# Shaping a nanobody against a DUF2195 family protein

The surface this nanobody covers combines strands, a helical stretch and nearby loops, with aromatic and aliphatic side chains lying among acidic ones. It belongs to a DUF2195 family protein from Enterobacteriaceae. All structures and binding effects described here are computed predictions, not laboratory measurements.

Target: MGNGCWILKYGCTVCTRNISEIPIYSSLRACVDIKPLKLRHVNNLLILNAEFTVKKNIQQCGCFYSFAHYVSVLLTQEPGEALTNPENHLQEGKFPLEKSRAQDLVISSESFWVKNKKLAVFIDCDWPGG

Starting nanobody: QVQLAESGGGLVQPGGSLRLSCSASGGILGIFAMGWYRQAPGKQRELVASILGGGGDDTNYADSVKGRFTISRDNVEKRVYLEMNNLKPEDTAVYYCNAQTMRYAYWGQGTQVTVSS

Co-folded model of the target and the binder:
């Protein structure tokens, strides 16, 4: 049924997926090492914690700002095609990336619904005007 | 508006090679990925190869071209290349350059590749 299940104190079963089942695609890897650390459920949220190790200022990778922008995507098709269809976008956010940090990325606000879905995270510069 | 400029198509014999080139102009901000699609007569457009921006090695290939085609990207310029080796008649198609931001996909006008004796 799910990807990794376990039984909680009151007989509830929580299924967790393997963190490697959510690929991270990024245009920033020449400047930033991105390492997924932990995948967890908090209430109805599916959260991916990842470590961002800044090797070079992301403006050297072409960013205008020192912020990154992520979007989590339901992979209904090839990753590039899934990304450009707004109906597949689940969550998005921006975070400062001037220096190395761990960052929580909300992947879904409906963690049960997505447990059997193919997911990906795309991370790019934050751009002026979107 | 954004323009994608393609070059390198043509007629070639089976077993031959071609190199397609594509550049993006018009100041596209945030090109996340570039790639190539193709469409043969009577068929749906299909992905041939794609490469993510930012100097990474994240490439994706259609099964039918793996080991024969190589996509590459100029890290300094908004340019992508497709080296096509050991071409077969079934590779005959119009090849389209594609550039993707997180919001929009942009397409070239296409360049014809014909593999025939």
């Amino acid at each position: 049924m799910g990807n990794g299940c376990w039984i909680l104190k009151y007989g509830c079963t929580v299924c967790t997926r393997n963190i490697s089942e959510i690929p991270i695609y990024s245009s920033l890897r020449a400047c930033v090492d991105i390492k997924p650390l932990k995948l967890r459920h908090v209430n109805n949220l599916l959260i991916l914690n990842a470590e961002f190790t800044v090797k070079k200022n992301i403006q050297q990778c072409g960013c205008f700002y020192s912020f990154a922008h992520y979007v989590s995507v339901l992979l209904t098709q090839e990753p590039g095609e899934a990304l450009t269809n707004p109906e597949n976008h689940l969550q998005e956010g921006k975070f400062p990336l001037e220096k190395s940090r761990a960052q929580d990325l909300v992947i879904s606000s409906e963690s049960f619904w997505v447990k059997n879905k193919k997911l990906a995270v795309f991370i790019d510069c934050d751009w002026p005007g979107g | 508006q954004v323009q994608l400029a393609e070059s390198g198509g043509g007629l070639v014999q089976p077993g031959g090679s071609l190199r397609l080139s594509c550049s993006a102009s018009g100041g596209i901000l945030g090109i996340f990925a570039m790639g190539w699609y193709r469409q043969a007569p009577g068929k749906q457009r299909e992905l041939v190869a794609s490469i993510l921006g930012g100097g990474g090695d994240d490439t994706n290939y259609a099964d039918s071209v793996k080991g024969r085609f190589t996509i590459s990207r100029d890290n300094v310029e908004k340019r992508v290349y497709l080296e096509m080796n050991n071409l077969k008649p079934e590779d005959t198609a119009v090849y389209y350059c594609n550039a993707q931001t997180m919001r929009y996909a942009y397409w070239g006008q296409g360049t014809q590749v014909t593999v025939s004796s």

Numbering runs sequentially along each chain, without an antibody scheme. Substitutions are always in the binder, and each variant is built on and compared with the current lead, the best design so far.

## 1. Phe32Asn + Asp58Asn

Problem: Would you expect Phe32Asn + Asp58Asn to loosen the binder's hold?

Solution: Yes, the predicted hold loosens greatly. In CDR1, Phe32 rests against target Tyr25, Ser26, Ser27, Leu83, Phe122 and Asp124, while Asp58 in CDR2 only grazes target Arg29. The variant cannot be placed reliably. Losing the ring is the likelier cause, though neither substitution is tested alone.

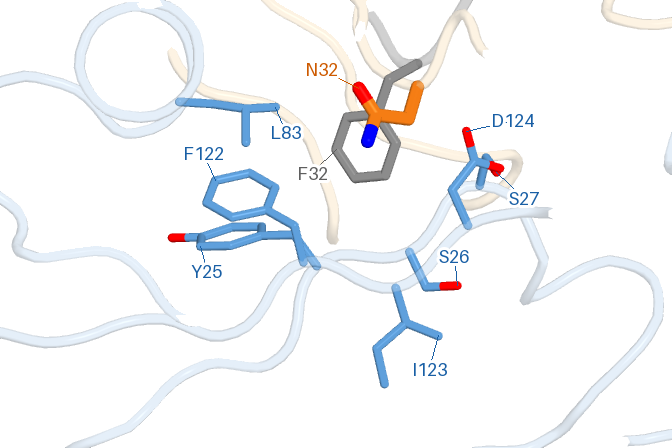
Phe32Asn, with the old side chain gray and the new one orange, beside target residues in blue, including Tyr25, Leu83 and Phe122. Only one of the repeated predictions is pictured each time, with dashes for its possible hydrogen bonds; some don't hold up in repeat predictions, and the text doesn't count them.

## 2. Leu52Met + Gly53Lys + Gln100Ser

Problem: Does Leu52Met + Gly53Lys + Gln100Ser compromise predicted binding?

Solution: No, it is a large predicted improvement. In CDR2, flexible Met52 keeps leucine's contact with target Tyr25 and also reaches Pro79 and Gly80, while Lys53 settles against target Ser27. In CDR3, Ser100 hydrogen-bonds to target Thr84, where glutamine only packed. Framework Asn60 also meets target Glu78. The credit cannot be divided, and all three substitutions enter the current lead.

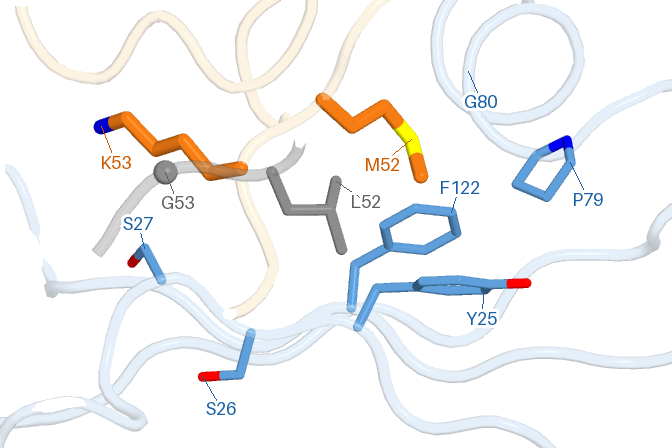
Leu52Met + Gly53Lys near target Tyr25, Ser27, Pro79 and Gly80.

## 3. Ile28Thr + Gly30Ser

Problem: What does Ile28Thr + Gly30Ser do to predicted affinity?

Solution: Predicted affinity falls sharply. These CDR1 positions previously contribute little contact; now Thr28 meets target Trp127, and Ser30 hydrogen-bonds to target Ser27 and Asp124. Elsewhere, despite other gains, Leu29 leaves target Pro128, Lys53 leaves target Ser27, and Ser100 trades its bond to target Thr84 for the Gly80 backbone. This mixed picture does not explain the drop.

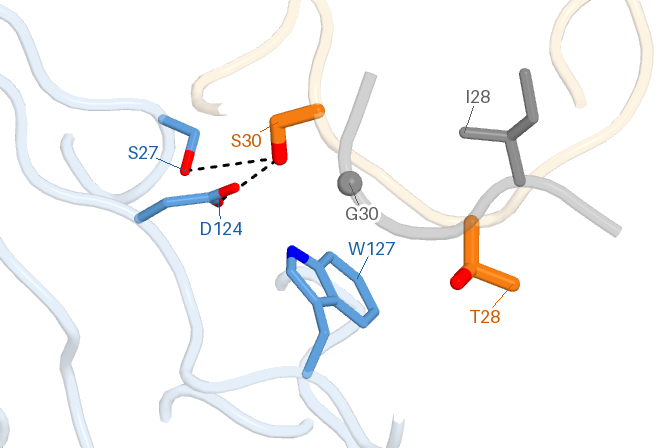
Ile28Thr + Gly30Ser beside target Ser27, Asp124 and Trp127.

## 4. Gly30Arg + Phe32Asn + Ser100Arg

Problem: Would you expect Gly30Arg + Phe32Asn + Ser100Arg to weaken the grip?

Solution: Yes, the modelled grip is far weaker, and no dependable arrangement emerges. The Phe32 ring and the Ser100 hydroxyl that bonds to target Thr84 both disappear, while long arginines replace small residues. Either lost packing or crowding could be responsible.

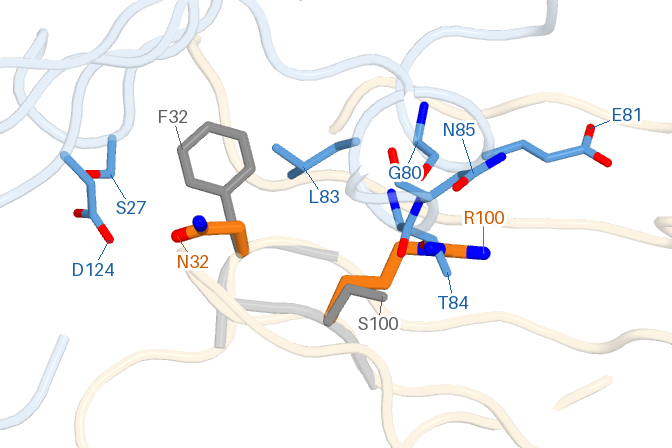
Phe32Asn + Ser100Arg, overlaid on the earlier design's pose, with target Ser27, Leu83, Thr84 and Asp124.

## 5. Leu29Ser + Gly30Ser + Ser100Glu

Problem: Does Leu29Ser + Gly30Ser + Ser100Glu compromise computed binding relative to the current lead?

Solution: No, it roughly matches it in the prediction, and the lead stays. Ser29 gives up leucine's packing against target Trp127 and Pro128. Ser30 hydrogen-bonds to target Ser27 and Asp124, and Glu100 to target Thr84 and the backbone of Leu83 and Thr84. The binder shifts position, so new polar contacts may be offsetting lost packing.

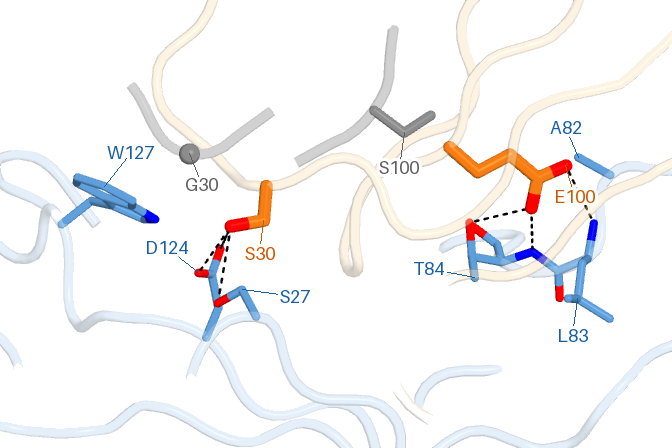
Gly30Ser + Ser100Glu with target Ser27, Leu83, Thr84 and Asp124.

## 6. Gly30Ser + Met52Thr + Tyr104Ala

Problem: How does Gly30Ser + Met52Thr + Tyr104Ala affect expected affinity?

Solution: Expected affinity drops steeply, leaving the binder's placement uncertain. Gly30 and CDR3's Tyr104 only skim the target in the lead, whereas Met52 lies against target Tyr25, Pro79 and Gly80. Short, branched threonine may fail to span that patch, although its effect is not isolated.

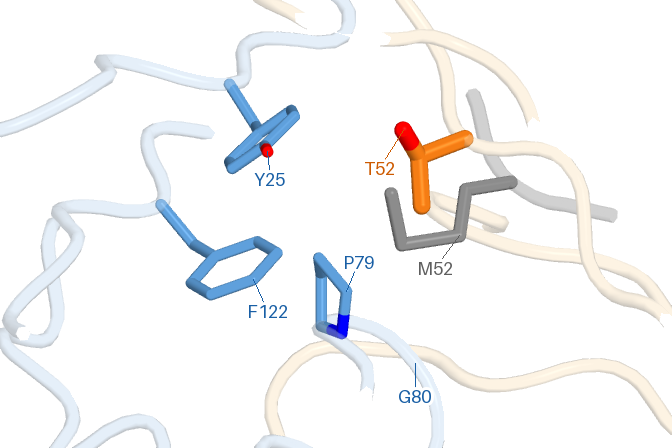
Met52Thr near target Tyr25, Pro79, Gly80 and Phe122.

## 7. Leu29Val + Gly30Gln

Problem: Would you expect Leu29Val + Gly30Gln to loosen the hold?

Solution: Yes, the computed hold is much looser, with no trustworthy bound structure. Valine may lack leucine's reach toward target Trp127 and Pro128. Glutamine also adds bulk where Gly30 brushes target Asp124 and Trp127, and might restrict the loop's shape.

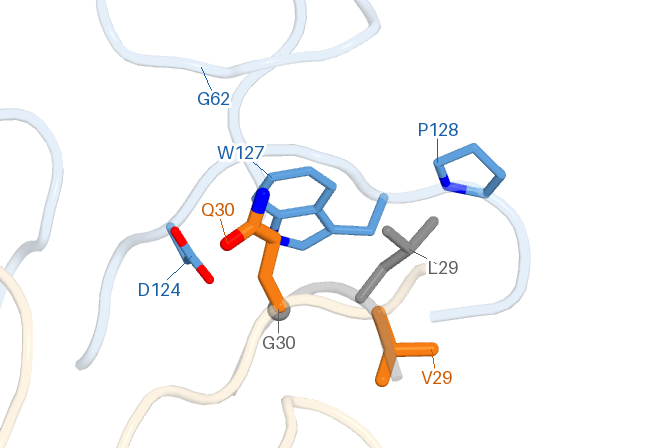
Leu29Val + Gly30Gln, superimposed on the earlier design's pose, with target Asp124, Trp127 and Pro128.

## 8. Ala33Ser + Tyr104Gly

Problem: Is modelled binding compromised by Ala33Ser + Tyr104Gly?

Solution: No, modelled binding improves, and both substitutions join the current lead. Neither position makes much contact before or after. Elsewhere, Leu29 gains target Gly62, Phe32 gains target Ile123, and framework Tyr37 hydrogen-bonds to target Glu81. Meanwhile Leu29 loses target Pro128, Lys53 loses target Ser27, and Ser100 loses its bond to target Thr84. The benefit seems indirect, perhaps from the loops settling differently.

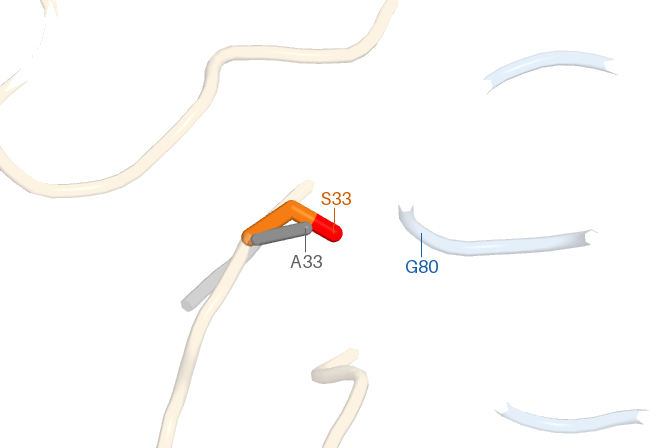
Ala33Ser near target Gly80, with the old binder overlaid on the new pose.

## 9. Leu29Ser + Asp58Arg

Problem: What does Leu29Ser + Asp58Arg do to computed affinity?

Solution: It lowers computed affinity. Leu29 nestles against target Ser27, Gly62, Cys125 and Trp127, a region that small, polar serine only brushes. Position 58 stays peripheral, near target Tyr25, with either charge. Lost leucine packing is therefore the more plausible cause.

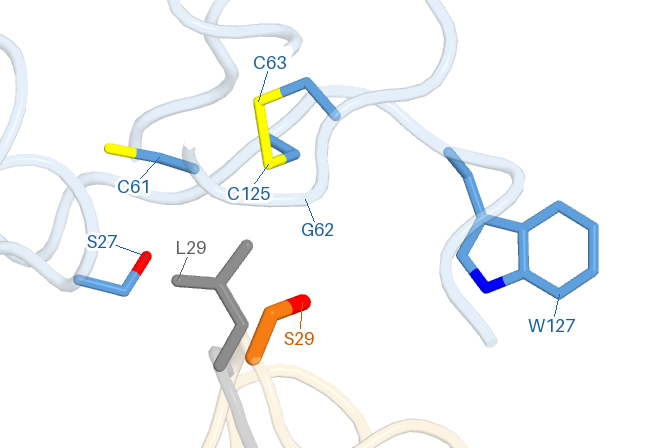
Leu29Ser beside target Ser27, Gly62, Cys125 and Trp127.

## 10. Ser33Asp + Arg103Tyr + Ala105Ile

Problem: Would you expect a looser hold from Ser33Asp + Arg103Tyr + Ala105Ile?

Solution: Yes, it is predicted to be far looser. In the lead, Ser33 grazes target Gly80, Arg103 grazes target Gly130, and Ala105 sits against target Thr84. The variant has no reliable placement. Adding negative charge and removing positive charge may suit this acidic surface poorly, and isoleucine could crowd the helix.

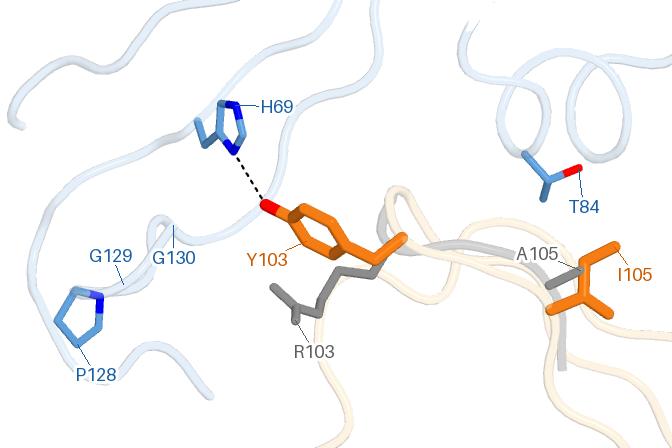
Arg103Tyr + Ala105Ile with target His69, Thr84 and Gly130.

## 11. Phe32His + Met102Tyr

Problem: Does Phe32His + Met102Tyr compromise predicted binding?

Solution: Yes, predicted binding suffers badly, and the bound arrangement is unresolved. In the lead, CDR3's Met102 lies across target His69, Tyr70, Val71, Phe122, Ile123 and Asp124, sharing the latter strand with binder Phe32. A more polar histidine and a bulky, rigid tyrosine probably disrupt this joint packing.

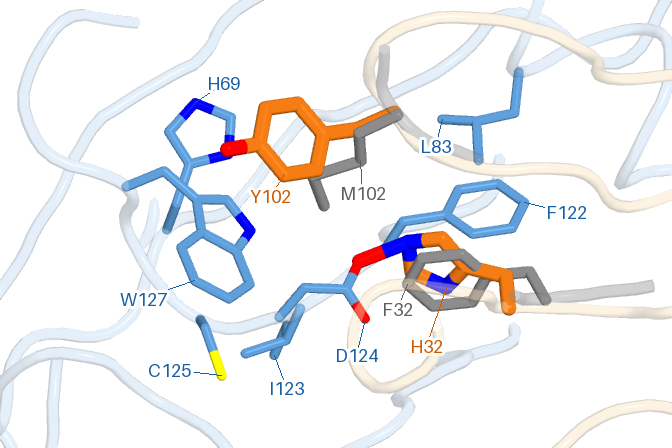
Phe32His + Met102Tyr near target His69, Leu83, Phe122 and Asp124.

## 12. Leu29Ser + Met102Ile + Ala105Ser

Problem: What happens to modelled affinity with Leu29Ser + Met102Ile + Ala105Ser?

Solution: Modelled affinity falls a long way. Ser29 again surrenders leucine's packing, and branched Ile102 loses target Tyr70 and Ile123 while keeping methionine's other partners. Ser105 still meets target Thr84. Thinner packing at both 29 and 102 plausibly accounts for the decline.

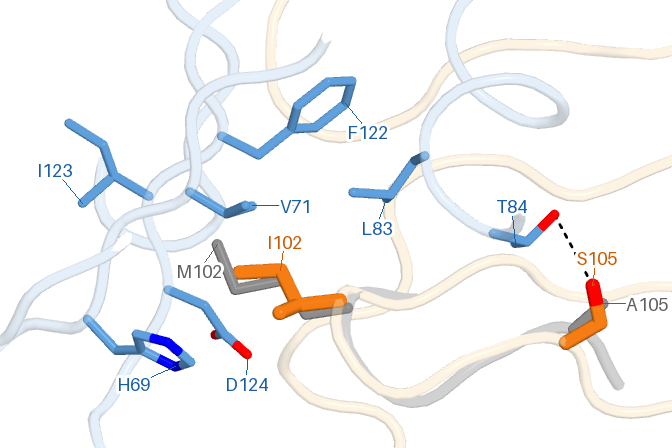
Met102Ile + Ala105Ser with target His69, Val71, Thr84 and Phe122.

## 13. Phe32Tyr + Thr101Trp

Problem: Would you expect Phe32Tyr + Thr101Trp to slacken the grip?

Solution: Yes, the predicted grip slackens greatly, and no convincing complex results. Tyrosine keeps the ring but adds a hydroxyl that may not fit among target Tyr25, Leu83 and Phe122. Equally, tryptophan could be too large where Thr101 skims target Leu83 and Thr84.

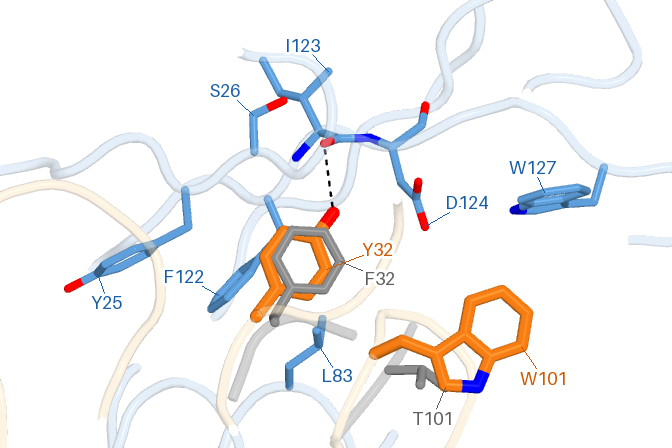
Phe32Tyr + Thr101Trp beside target Tyr25, Leu83, Phe122 and Trp127.

## 14. Phe32Gln + Ser100Gln

Problem: Does Phe32Gln + Ser100Gln impair expected binding relative to the current lead?

Solution: Yes, expected binding is far poorer. Gln32 keeps target Leu83 and Phe122 and bonds to the Ile123 backbone, but loses the ring's packing on target Tyr25, Ser26, Ser27 and Asp124. Gln100 hydrogen-bonds to target Thr84, replacing serine's bond to the target Gly80 backbone. The new bonds apparently cannot make up for what is lost.

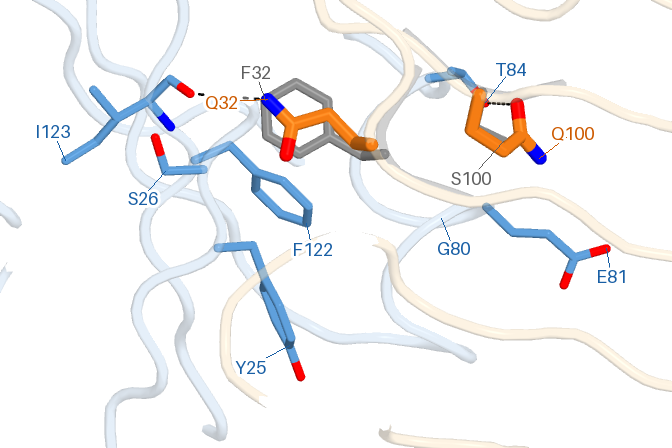
Phe32Gln + Ser100Gln with target Tyr25, Gly80, Thr84 and Ile123.

## 15. Phe32Tyr + Met102Val + Ala105Asn

Problem: What does Phe32Tyr + Met102Val + Ala105Asn do to predicted affinity?

Solution: It cuts predicted affinity severely, and the variant's contacts cannot be assigned. Valine is probably too short to cover the target strands as Met102 does. Tyr32 adds polarity near target Phe122, and Asn105 adds bulk near target Thr84, so any of them could contribute.

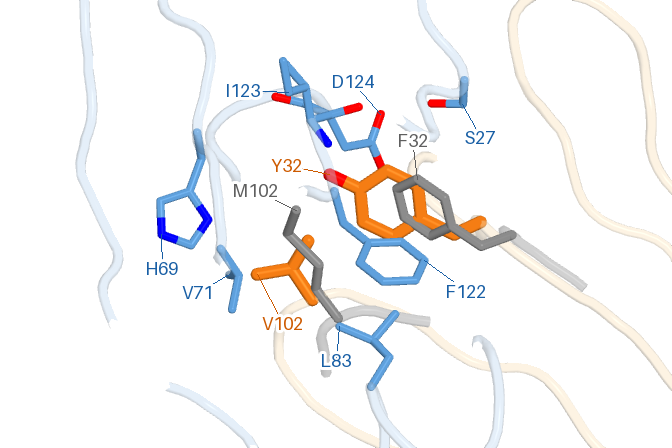
Phe32Tyr + Met102Val near target His69, Val71, Phe122 and Asp124.

## 16. Ser100Glu + Gly104Ser

Problem: Would you expect Ser100Glu + Gly104Ser to loosen the hold?

Solution: Yes, the modelled hold becomes much looser. Glu100 bonds to target Thr84 instead of the Gly80 backbone, Ser104 remains marginal, and Met102 loses target Tyr70. These modest changes do not fully explain the result. Glu100 also appears in variant 5 without a net penalty, so its context or the loss of glycine's flexibility may matter.

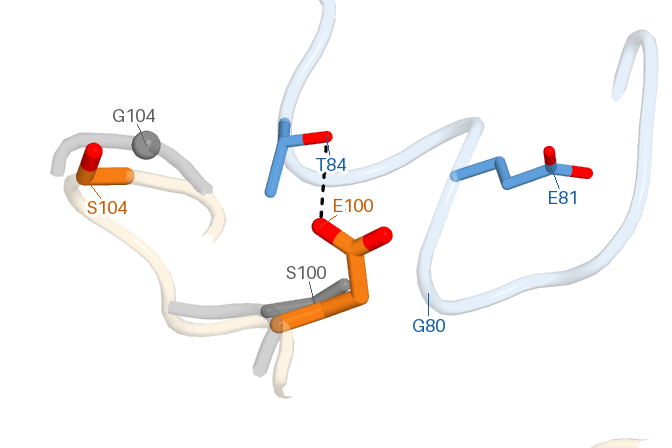
Ser100Glu + Gly104Ser beside target Gly80, Glu81 and Thr84.

## 17. Phe32Arg + Gly104Tyr

Problem: Does Phe32Arg + Gly104Tyr compromise computed binding?

Solution: Yes, computed binding deteriorates greatly, with no credible placement. Arginine brings charge where Phe32 packs among target Tyr25, Leu83 and Phe122, probably a poor exchange even with target Asp124 nearby. Tyr104 also reverses a substitution from variant 8.

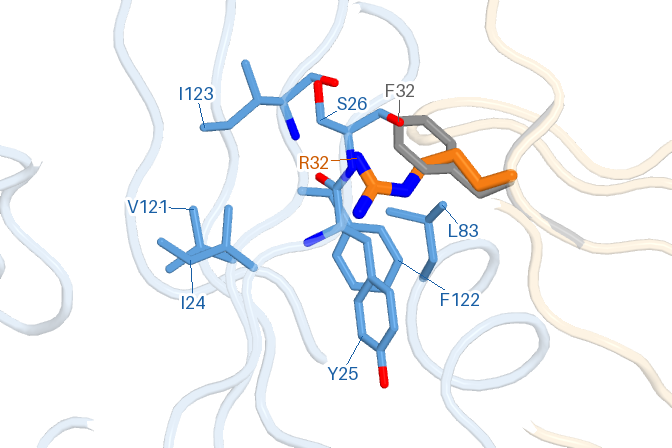
Phe32Arg, overlaid on the earlier design's pose, with target Tyr25, Leu83 and Phe122.

## The resulting design

Variant 8 is the overall best, carrying Ala33Ser + Leu52Met + Gly53Lys + Gln100Ser + Tyr104Gly. It is predicted to bind far better than the starting nanobody, with moderate confidence in its modelled interface.

Final nanobody: QVQLAESGGGLVQPGGSLRLSCSASGGILGIFSMGWYRQAPGKQRELVASIMKGGGDDTNYADSVKGRFTISRDNVEKRVYLEMNNLKPEDTAVYYCNASTMRGAYWGQGTQVTVSS

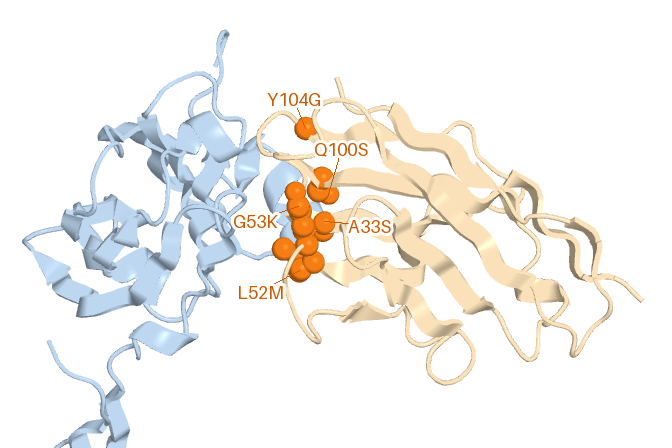
The final complex, with the target pale blue, the binder pale orange and side chains that differ from the start as orange spheres.

## What this target wants

The predictions favor hydrophobic packing from three binder positions: phenylalanine at 32 against target Tyr25, Leu83 and Phe122; flexible methionine at 102 across the strands bearing target Val71 and Ile123; and leucine at 29 beside target Cys125 and Trp127.

Around the target's helical stretch, they favor Met52 reaching target Pro79, Ser100 bonding to the target Gly80 backbone, and compact Ala105 against target Thr84. Framework Tyr37 and Leu47 meet target Glu81, and Asn60 meets target Glu78. Binder Ser33 and Gly104 help as a pair despite making little contact.

The predictions discourage polar or charged replacements at 32, branched or aromatic ones at 102, and generally shorter side chains at 29, though these lessons all come from combined substitutions. Extra hydrogen bonds do not reliably improve predicted binding here, especially when they come at the expense of packing.